# Fitting a nanobody to a Panacea domain

The surface this nanobody covers is a patchwork of helices and loops, where aromatic rings and leucines lie among polar and charged side chains. It belongs to a Panacea domain-containing protein from Bacillales.

Target sequence: MTLNKNGRFNASEVAAYIVQKFNEKGMYLDHLKLQKILYFITLDWVREYGEYPYKQATEMWKLGPVVRSVYSEYRTNGYSQIVEQPTTLIVNNDGMRFGKHEVANFDLPESALVDKVISKYGEMNSFDLVDITHDHSPWKRKEEDIRSGVSNIEYTFDDYQEAINELKW

Starting nanobody: EVQLVESGGGQVETGGSLRLSCQASGSGFSLYIAAWFRQRPGKEREFVATISSDGRYATYGSSVKGRFTISRDNAKSTVYLQMNSLKPEDTAVYYCYAATLEEYSWGQGTQVTVSS

Predicted complex (target, then binder):
Amino acid sequence: MTLNKNGRFNASEVAAYIVQKFNEKGMYLDHLKLQKILYFITLDWVREYGEYPYKQATEMWKLGPVVRSVYSEYRTNGYSQIVEQPTTLIVNNDGMRFGKHEVANFDLPESALVDKVISKYGEMNSFDLVDITHDHSPWKRKEEDIRSGVSNIEYTFDDYQEAINELKW
Amino acid sequence: EVQLVESGGGQVETGGSLRLSCQASGSGFSLYIAAWFRQRPGKEREFVATISSDGRYATYGSSVKGRFTISRDNAKSTVYLQMNSLKPEDTAVYYCYAATLEEYSWGQGTQVTVSS
Repeated sequence: MTLNKNGRFNASEVAAYIVQKFNEKGMYLDHLKLQKILYFITLDWVREYGEYPYKQATEMWKLGPVVRSVYSEYRTNGYSQIVEQPTTLIVNNDGMRFGKHEVANFDLPESALVDKVISKYGEMNSFDLVDITHDHSPWKRKEEDIRSGVSNIEYTFDDYQEAINELKW
Repeated sequence: EVQLVESGGGQVETGGSLRLSCQASGSGFSLYIAAWFRQRPGKEREFVATISSDGRYATYGSSVKGRFTISRDNAKSTVYLQMNSLKPEDTAVYYCYAATLEEYSWGQGTQVTVSS
């Protein structure tokens, strides 16, 4: 797993923000949709700022992009509604604790960007979101490897730039 | 990994009803999100309905909302599609689908034909 050490946030902090926002809006969120929303946030963030929003890499899985650490934290929810972020083992330079990640504290332009992504994709069904990610050239180019079980295929910065050019506005 | 087998397809008159069933085998079906897709003659496969793994939340394609109901019985490892007020444009092969982030399965499909 390649970490993006220049990202300002932890992916779990962004995931916590997504969960909070879906709850505020009364919208349905499952783990499949959560991972896709994280990916679309990354695309818009890279487009706007030229940098990663969070430290963790995104991998290419059979059902599209996944941040592995977020996957591990949310797997106990299955694919039912996510009503709150999970309590999980948090490891940092200060040690280990069992708790909840902080909710990402975006400044106003950042929250406007993230909220726009949530509004654009949040009410789509999860399989339509997967299909969008499968149609993006980076994933499509790797499809045979992914379906044959090759693991640890990560999106590169160039992959994100390519996918950004394929977004439908 | 799960295997899916659809049943309940057939011919019905406009305005009629059918109930499709999808029997899952293998382990862990209750951990999967489930869905129905369909492929109408000359069209690409399209989304019909999806249901959360615990069965509490369902979403529908706009062309079937209000007429079709997806449900599941995890104790029987079964997903259903109740189709009411059927129209000729509902004629299609209907596919059951189940997925997690790691894996997915398609059924082989069942034909639904709605006659005038």

All structures and binding outcomes here are computed predictions, with nothing measured. Each step mutates the template, the best nanobody so far, and is judged against it. Numbering is sequential along each chain, and CDR1 to CDR3 are the nanobody's binding loops.

## Step 1: Glutamate 102 to proline

What does proline do at this CDR3 position?

Prediction: Predicted affinity hardly moves, and the template stays. Proline still touches target Trp61 and Tyr71 but gives up glutamate's hydrogen bond to Tyr71, suggesting that this bond is dispensable.

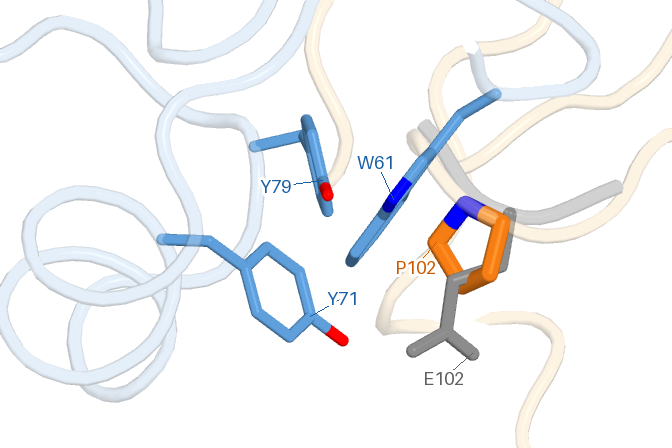
Glutamate 102 to proline, with the old side chain gray, the new one orange, and target Trp61, Tyr71 and Tyr79 blue. Only one of the repeated predictions is pictured each time, with dashes for its possible hydrogen bonds; the text counts only contacts that most of the models share.

## Step 2: Serine 53 to threonine

How does CDR2 respond to an extra methyl group?

Prediction: Predicted affinity falls sharply, so serine stays. It hydrogen-bonds to target Tyr79 and Ser80, including their backbone. The mutant has no reliable placement, but a branched side chain may crowd this close fit.

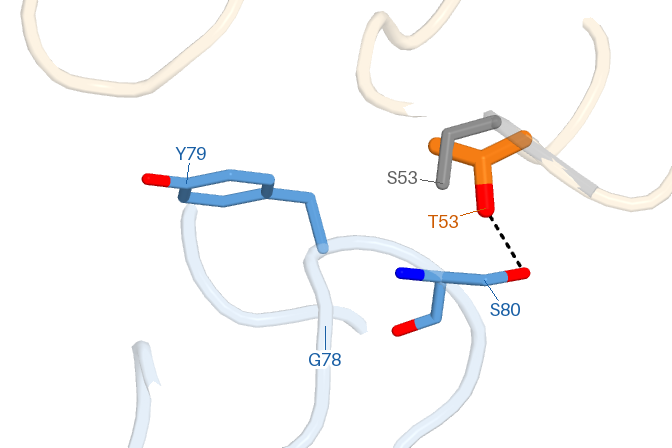
Serine 53 to threonine, beside target Gly78, Tyr79 and Ser80.

## Step 3: Alanine 99 to methionine

Does a longer side chain here in CDR3 matter?

Prediction: Binding is predicted to be about the same, and alanine remains. Methionine keeps alanine's contacts with target Leu63 and Phe127 and adds Leu32 and Ser126. Extra contact alone does not guarantee a gain.

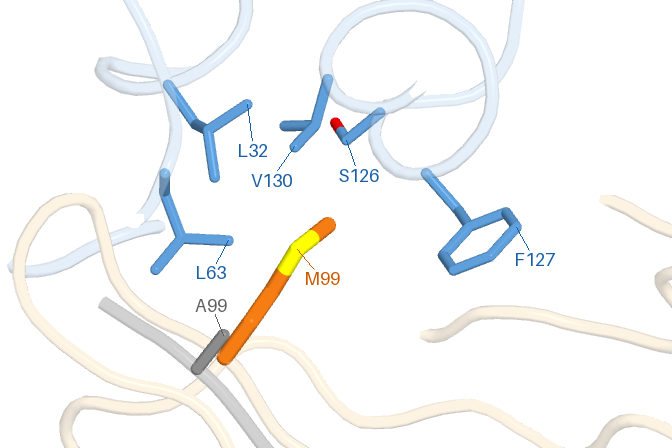
Alanine 99 to methionine, among target Leu32, Leu63, Ser126 and Phe127.

## Step 4: Isoleucine 33 to threonine

What follows from a smaller, polar residue in CDR1?

Prediction: The mutation is predicted to impair binding severely and is dropped. Isoleucine lies against target Phe127, while the mutant cannot be placed with confidence. Loss of hydrophobic surface is a plausible cause.

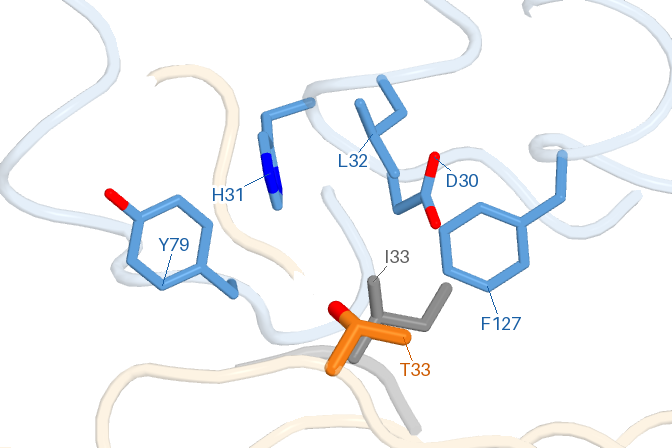
Isoleucine 33 to threonine, near target Leu32, Tyr79 and Phe127.

## Step 5: Glutamate 102 to glutamine

What if this CDR3 acid becomes a neutral amide?

Prediction: Predicted affinity rises, and glutamine enters the template. It preserves the hydrogen bond to target Tyr71, while neighbouring binder Leu101 gains a backbone hydrogen bond with target Leu63. A better-seated loop may explain the gain.

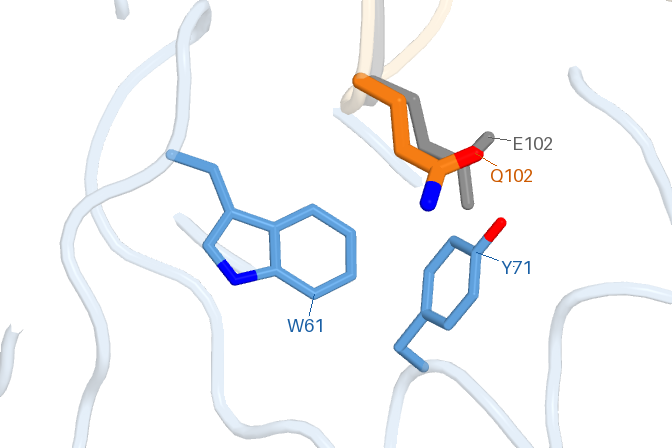
Glutamate 102 to glutamine, beside target Trp61 and Tyr71.

## Step 6: Aspartate 54 to glutamate, tyrosine 57 to asparagine, leucine 101 to phenylalanine

How do these CDR2 and CDR3 mutations fare together?

Prediction: Predicted affinity falls steeply, and none is kept. In the template, Asp54 hydrogen-bonds to target Ser80, Tyr57 meets target Tyr28, and Leu101 nestles among target residues including Leu32, Trp61, Tyr71 and Tyr79. Phenylalanine may overfill that pocket, but no dependable structure emerges and no mutation is isolated.

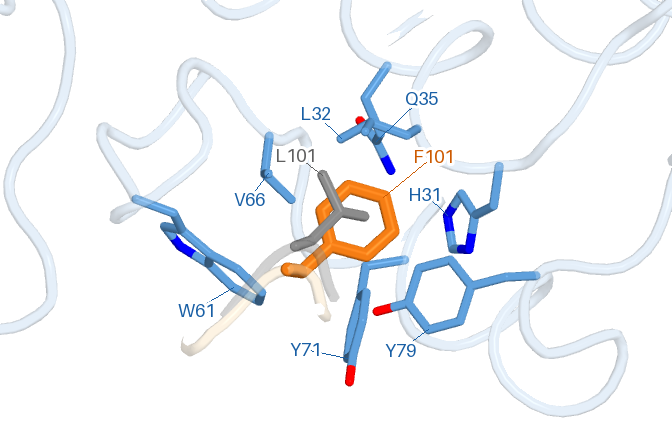
Leucine 101 to phenylalanine, among target His31, Leu32, Trp61, Tyr71 and Tyr79.

## Step 7: Threonine 50 to glutamate

What does a longer, acidic residue bring to CDR2?

Prediction: It is predicted to improve binding and joins the template. Threonine touches target Phe127; glutamate also reaches Asn125 and Ser126 and hydrogen-bonds to the backbone of Ser126 and Phe127. Carboxylates pair well with backbone NH groups, which may outweigh repulsion from nearby target Asp30.

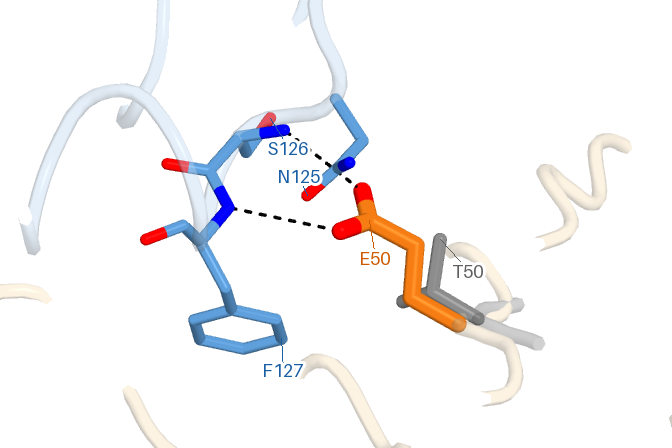
Threonine 50 to glutamate, beside target Asn125, Ser126 and Phe127.

## Step 8: Serine 53 to threonine, tyrosine 97 to proline

What happens when threonine in CDR2 accompanies proline in CDR3?

Prediction: Predicted affinity falls far below the template's, and both are discarded. Pro97 still touches target Phe127, but Thr53 loses serine's hydrogen bonds to the backbone of target Tyr79. That fits step 2, although proline may also contribute.

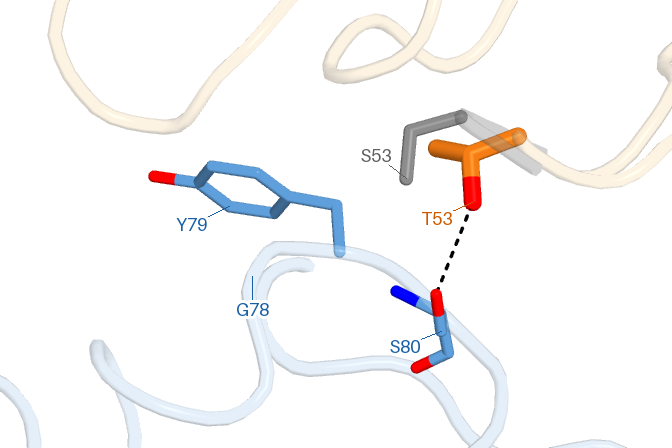
Serine 53 to threonine, with target Gly78, Tyr79 and Ser80.

## Step 9: Leucine 31 to isoleucine, serine 52 to alanine, threonine 100 to isoleucine

What comes of one mutation in each binding loop?

Prediction: The set is predicted to impair binding greatly, so the template stands. Binder Leu31 and Ser52 only graze the target, while Thr100 rests on target Tyr79. With no trustworthy structure for the mutant, the contacts leave the loss unexplained.

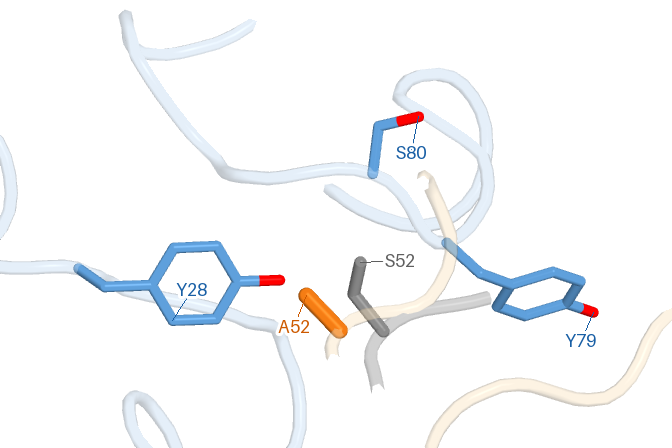
Serine 52 to alanine, near target Tyr28, Tyr79 and Ser80.

## Step 10: Serine 52 to histidine, threonine 100 to isoleucine

How does the same CDR3 isoleucine fare with a ring in CDR2?

Prediction: Predicted affinity again falls sharply, and neither is adopted. No convincing complex forms. Histidine might crowd target Tyr28 and Ser80, which serine only brushes, or isoleucine might be unsuitable beside target Tyr79; the causes cannot be separated.

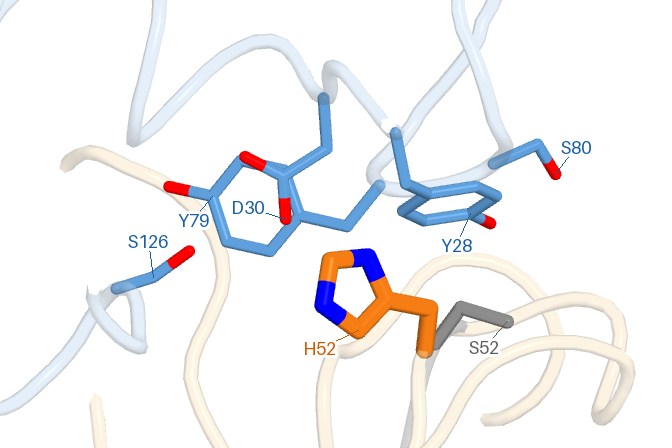
Serine 52 to histidine, near target Tyr28, Asp30, Tyr79 and Ser80.

## Step 11: Isoleucine 33 to methionine, threonine 100 to asparagine

What do a flexible CDR1 side chain and a CDR3 amide do?

Prediction: Predicted affinity rises, and both are carried forward. Methionine retains isoleucine's contacts with target Leu32, Tyr79 and Phe127 and adds Asp30 and Ser126. Asparagine, like threonine, lies against target Tyr79. Methionine's reach may help, but either mutation could be responsible.

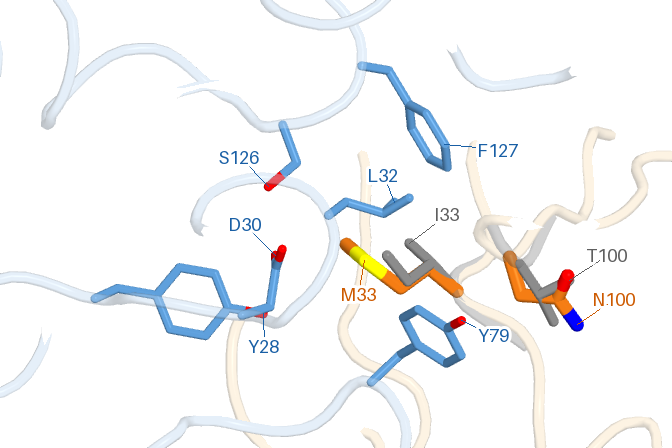
Isoleucine 33 to methionine and threonine 100 to asparagine, with target Asp30, Leu32, Tyr79 and Phe127.

## Step 12: Methionine 33 to isoleucine, tyrosine 97 to tryptophan, glutamine 102 to glutamate

What if two reversions come with a larger CDR3 ring?

Prediction: Together they are predicted to improve binding, giving a new template. Trp97 keeps tyrosine's contact with target Phe127 and adds Ser126. Binder Phe37 and Trp106 now meet Phe127, while binder residues 33, 35 and 50 lose touch with it. Glu102, like glutamine, hydrogen-bonds to target Tyr71. Aromatic repacking may drive the gain, though this step alone cannot assign credit.

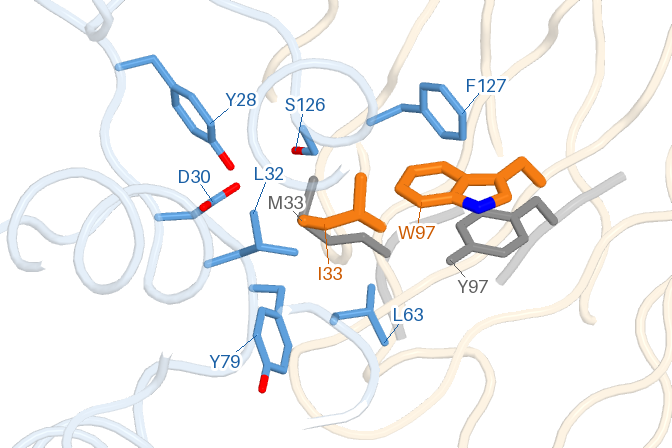
Methionine 33 to isoleucine and tyrosine 97 to tryptophan, with target Leu32, Tyr79, Ser126 and Phe127.

## Step 13: Tryptophan 97 to tyrosine

What does restoring only this CDR3 tyrosine do?

Prediction: Predicted affinity falls, so tryptophan stays. Tyrosine touches target Phe127 but not Ser126, binder Trp106 leaves Phe127, and binder Glu50 loses its hydrogen bond to the Ser126 side chain. This isolates a benefit of tryptophan, whose broader ring seems to organize its neighbours.

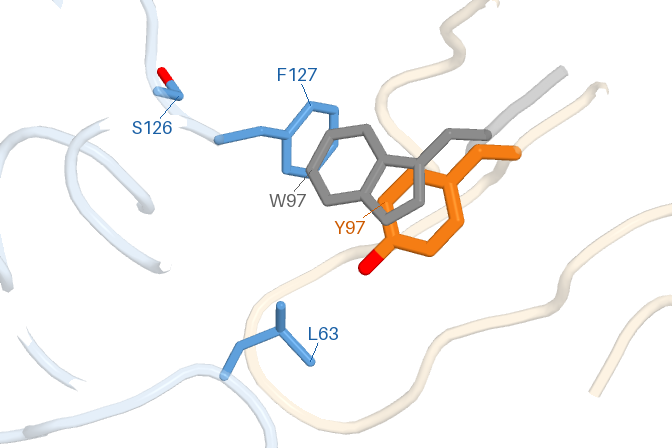
Tryptophan 97 to tyrosine, beside target Leu63, Ser126 and Phe127.

## Step 14: Tyrosine 57 to histidine

Does ring size matter here in CDR2?

Prediction: Predicted affinity holds roughly steady, and the template keeps tyrosine. Both rings lie against target Tyr28, so either appears adequate.

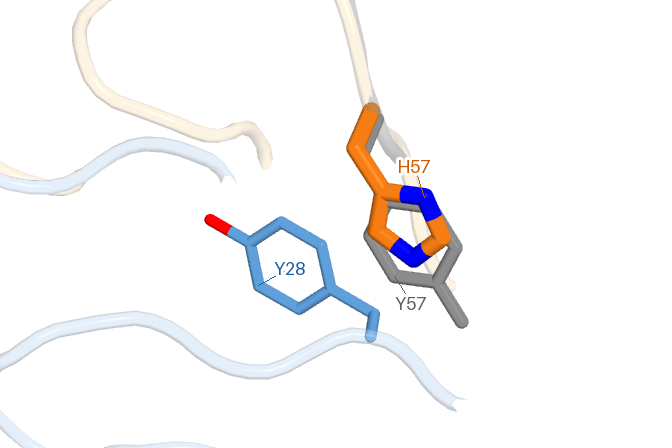
Tyrosine 57 to histidine, beside target Tyr28.

## Step 15: Aspartate 54 to glutamine

How does a longer, neutral residue fare in CDR2?

Prediction: Predicted affinity falls heavily, and aspartate stays. It sits against target Ser80, which glutamine scarcely meets, and binder Ser53 loses its backbone-to-backbone hydrogen bond with target Tyr79. The short acid may hold this loop in position.

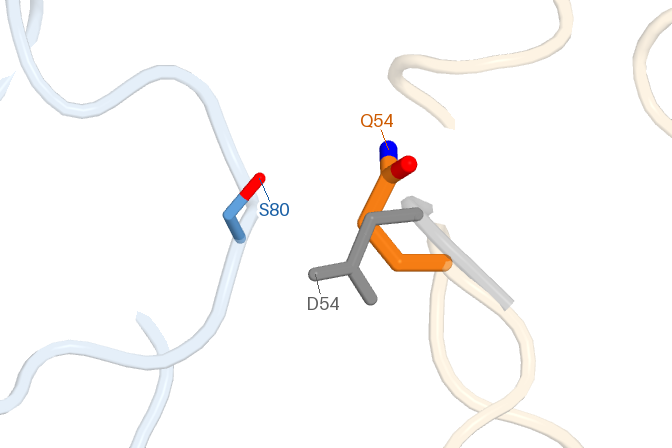
Aspartate 54 to glutamine, beside target Ser80.

## Step 16: Isoleucine 33 to proline

How does CDR1 respond to proline?

Prediction: The mutation is predicted to impair binding severely and is set aside. Isoleucine touches target Leu32, Tyr79 and Ser126; the mutant's placement is uncertain. Proline may lack the reach or distort the backbone.

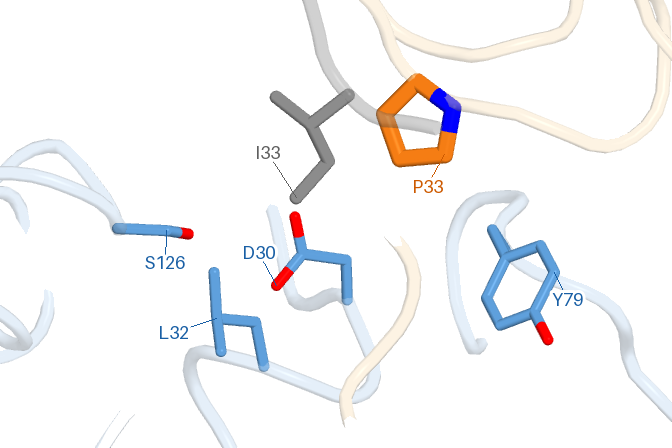
Isoleucine 33 to proline, near target Asp30, Leu32, Tyr79 and Ser126.

## Step 17: Tryptophan 97 to arginine

What does a positive charge do here in CDR3?

Prediction: Predicted affinity falls, and tryptophan is retained. Arginine still touches target Phe127 and forms a salt bridge with target Asp131, but it loses Ser126, and binder Trp106 parts from Phe127. The ion pair apparently cannot replace the aromatic packing.

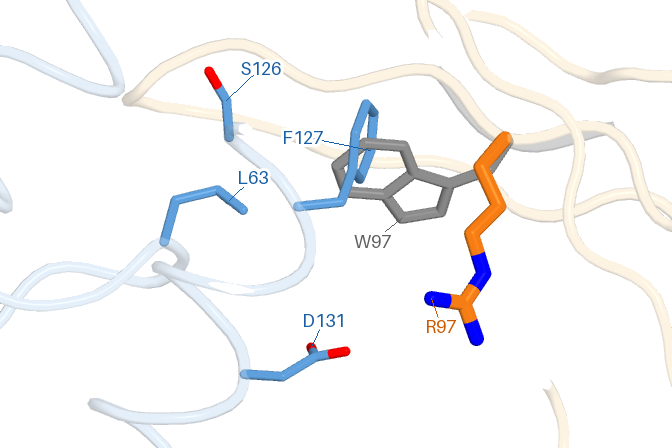
Tryptophan 97 to arginine, near target Ser126, Phe127 and Asp131.

## Step 18: Serine 52 to leucine, tyrosine 57 to phenylalanine

What if CDR2 becomes more hydrophobic?

Prediction: Predicted affinity falls markedly, leaving the template unchanged. Leu52 keeps target Ser80 but trades Tyr28 for Asp30 and Gln81, while Phe57 keeps target Tyr28 and adds Gln81. Leucine against polar groups is a plausible cost, though it is not tested alone.

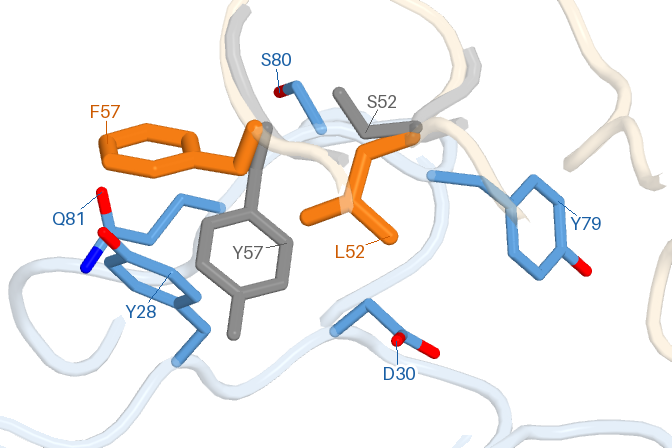
Serine 52 to leucine and tyrosine 57 to phenylalanine, with target Tyr28, Asp30, Ser80 and Gln81.

## What this target wants

The best design comes from step 12, with predicted affinity far above the start. It carries threonine 50 to glutamate, tyrosine 97 to tryptophan and threonine 100 to asparagine.

Final nanobody: EVQLVESGGGQVETGGSLRLSCQASGSGFSLYIAAWFRQRPGKEREFVAEISSDGRYATYGSSVKGRFTISRDNAKSTVYLQMNSLKPEDTAVYYCWAANLEEYSWGQGTQVTVSS

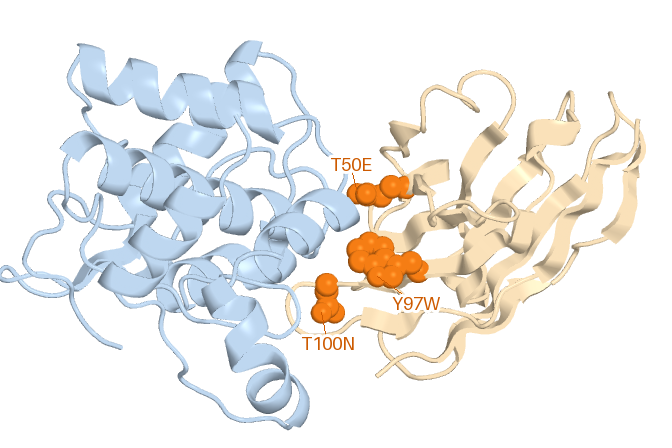
The final complex, with the target pale blue, the binder pale orange and side chains that differ from the start as orange spheres.

Around target Ser126 and Phe127, the predictions favor a binder with hydrogen-bonding glutamate at 50 and tryptophan at 97, supported by framework Phe37 and Trp106. Along target Tyr79 and Ser80, they favor short polar residues: Ser53, Asp54 and, less certainly, Ser52. The better designs also keep hydrophobic isoleucine or methionine at 33, polar threonine or asparagine at 100, and Leu101 in its pocket, though the last two positions are never varied alone.

Binder positions 57, 99 and 102 allow some variety. The predictions disfavor threonine or proline at 33, branching at 53, longer side chains at 54 and exchanging the large ring at 97 for a positive charge.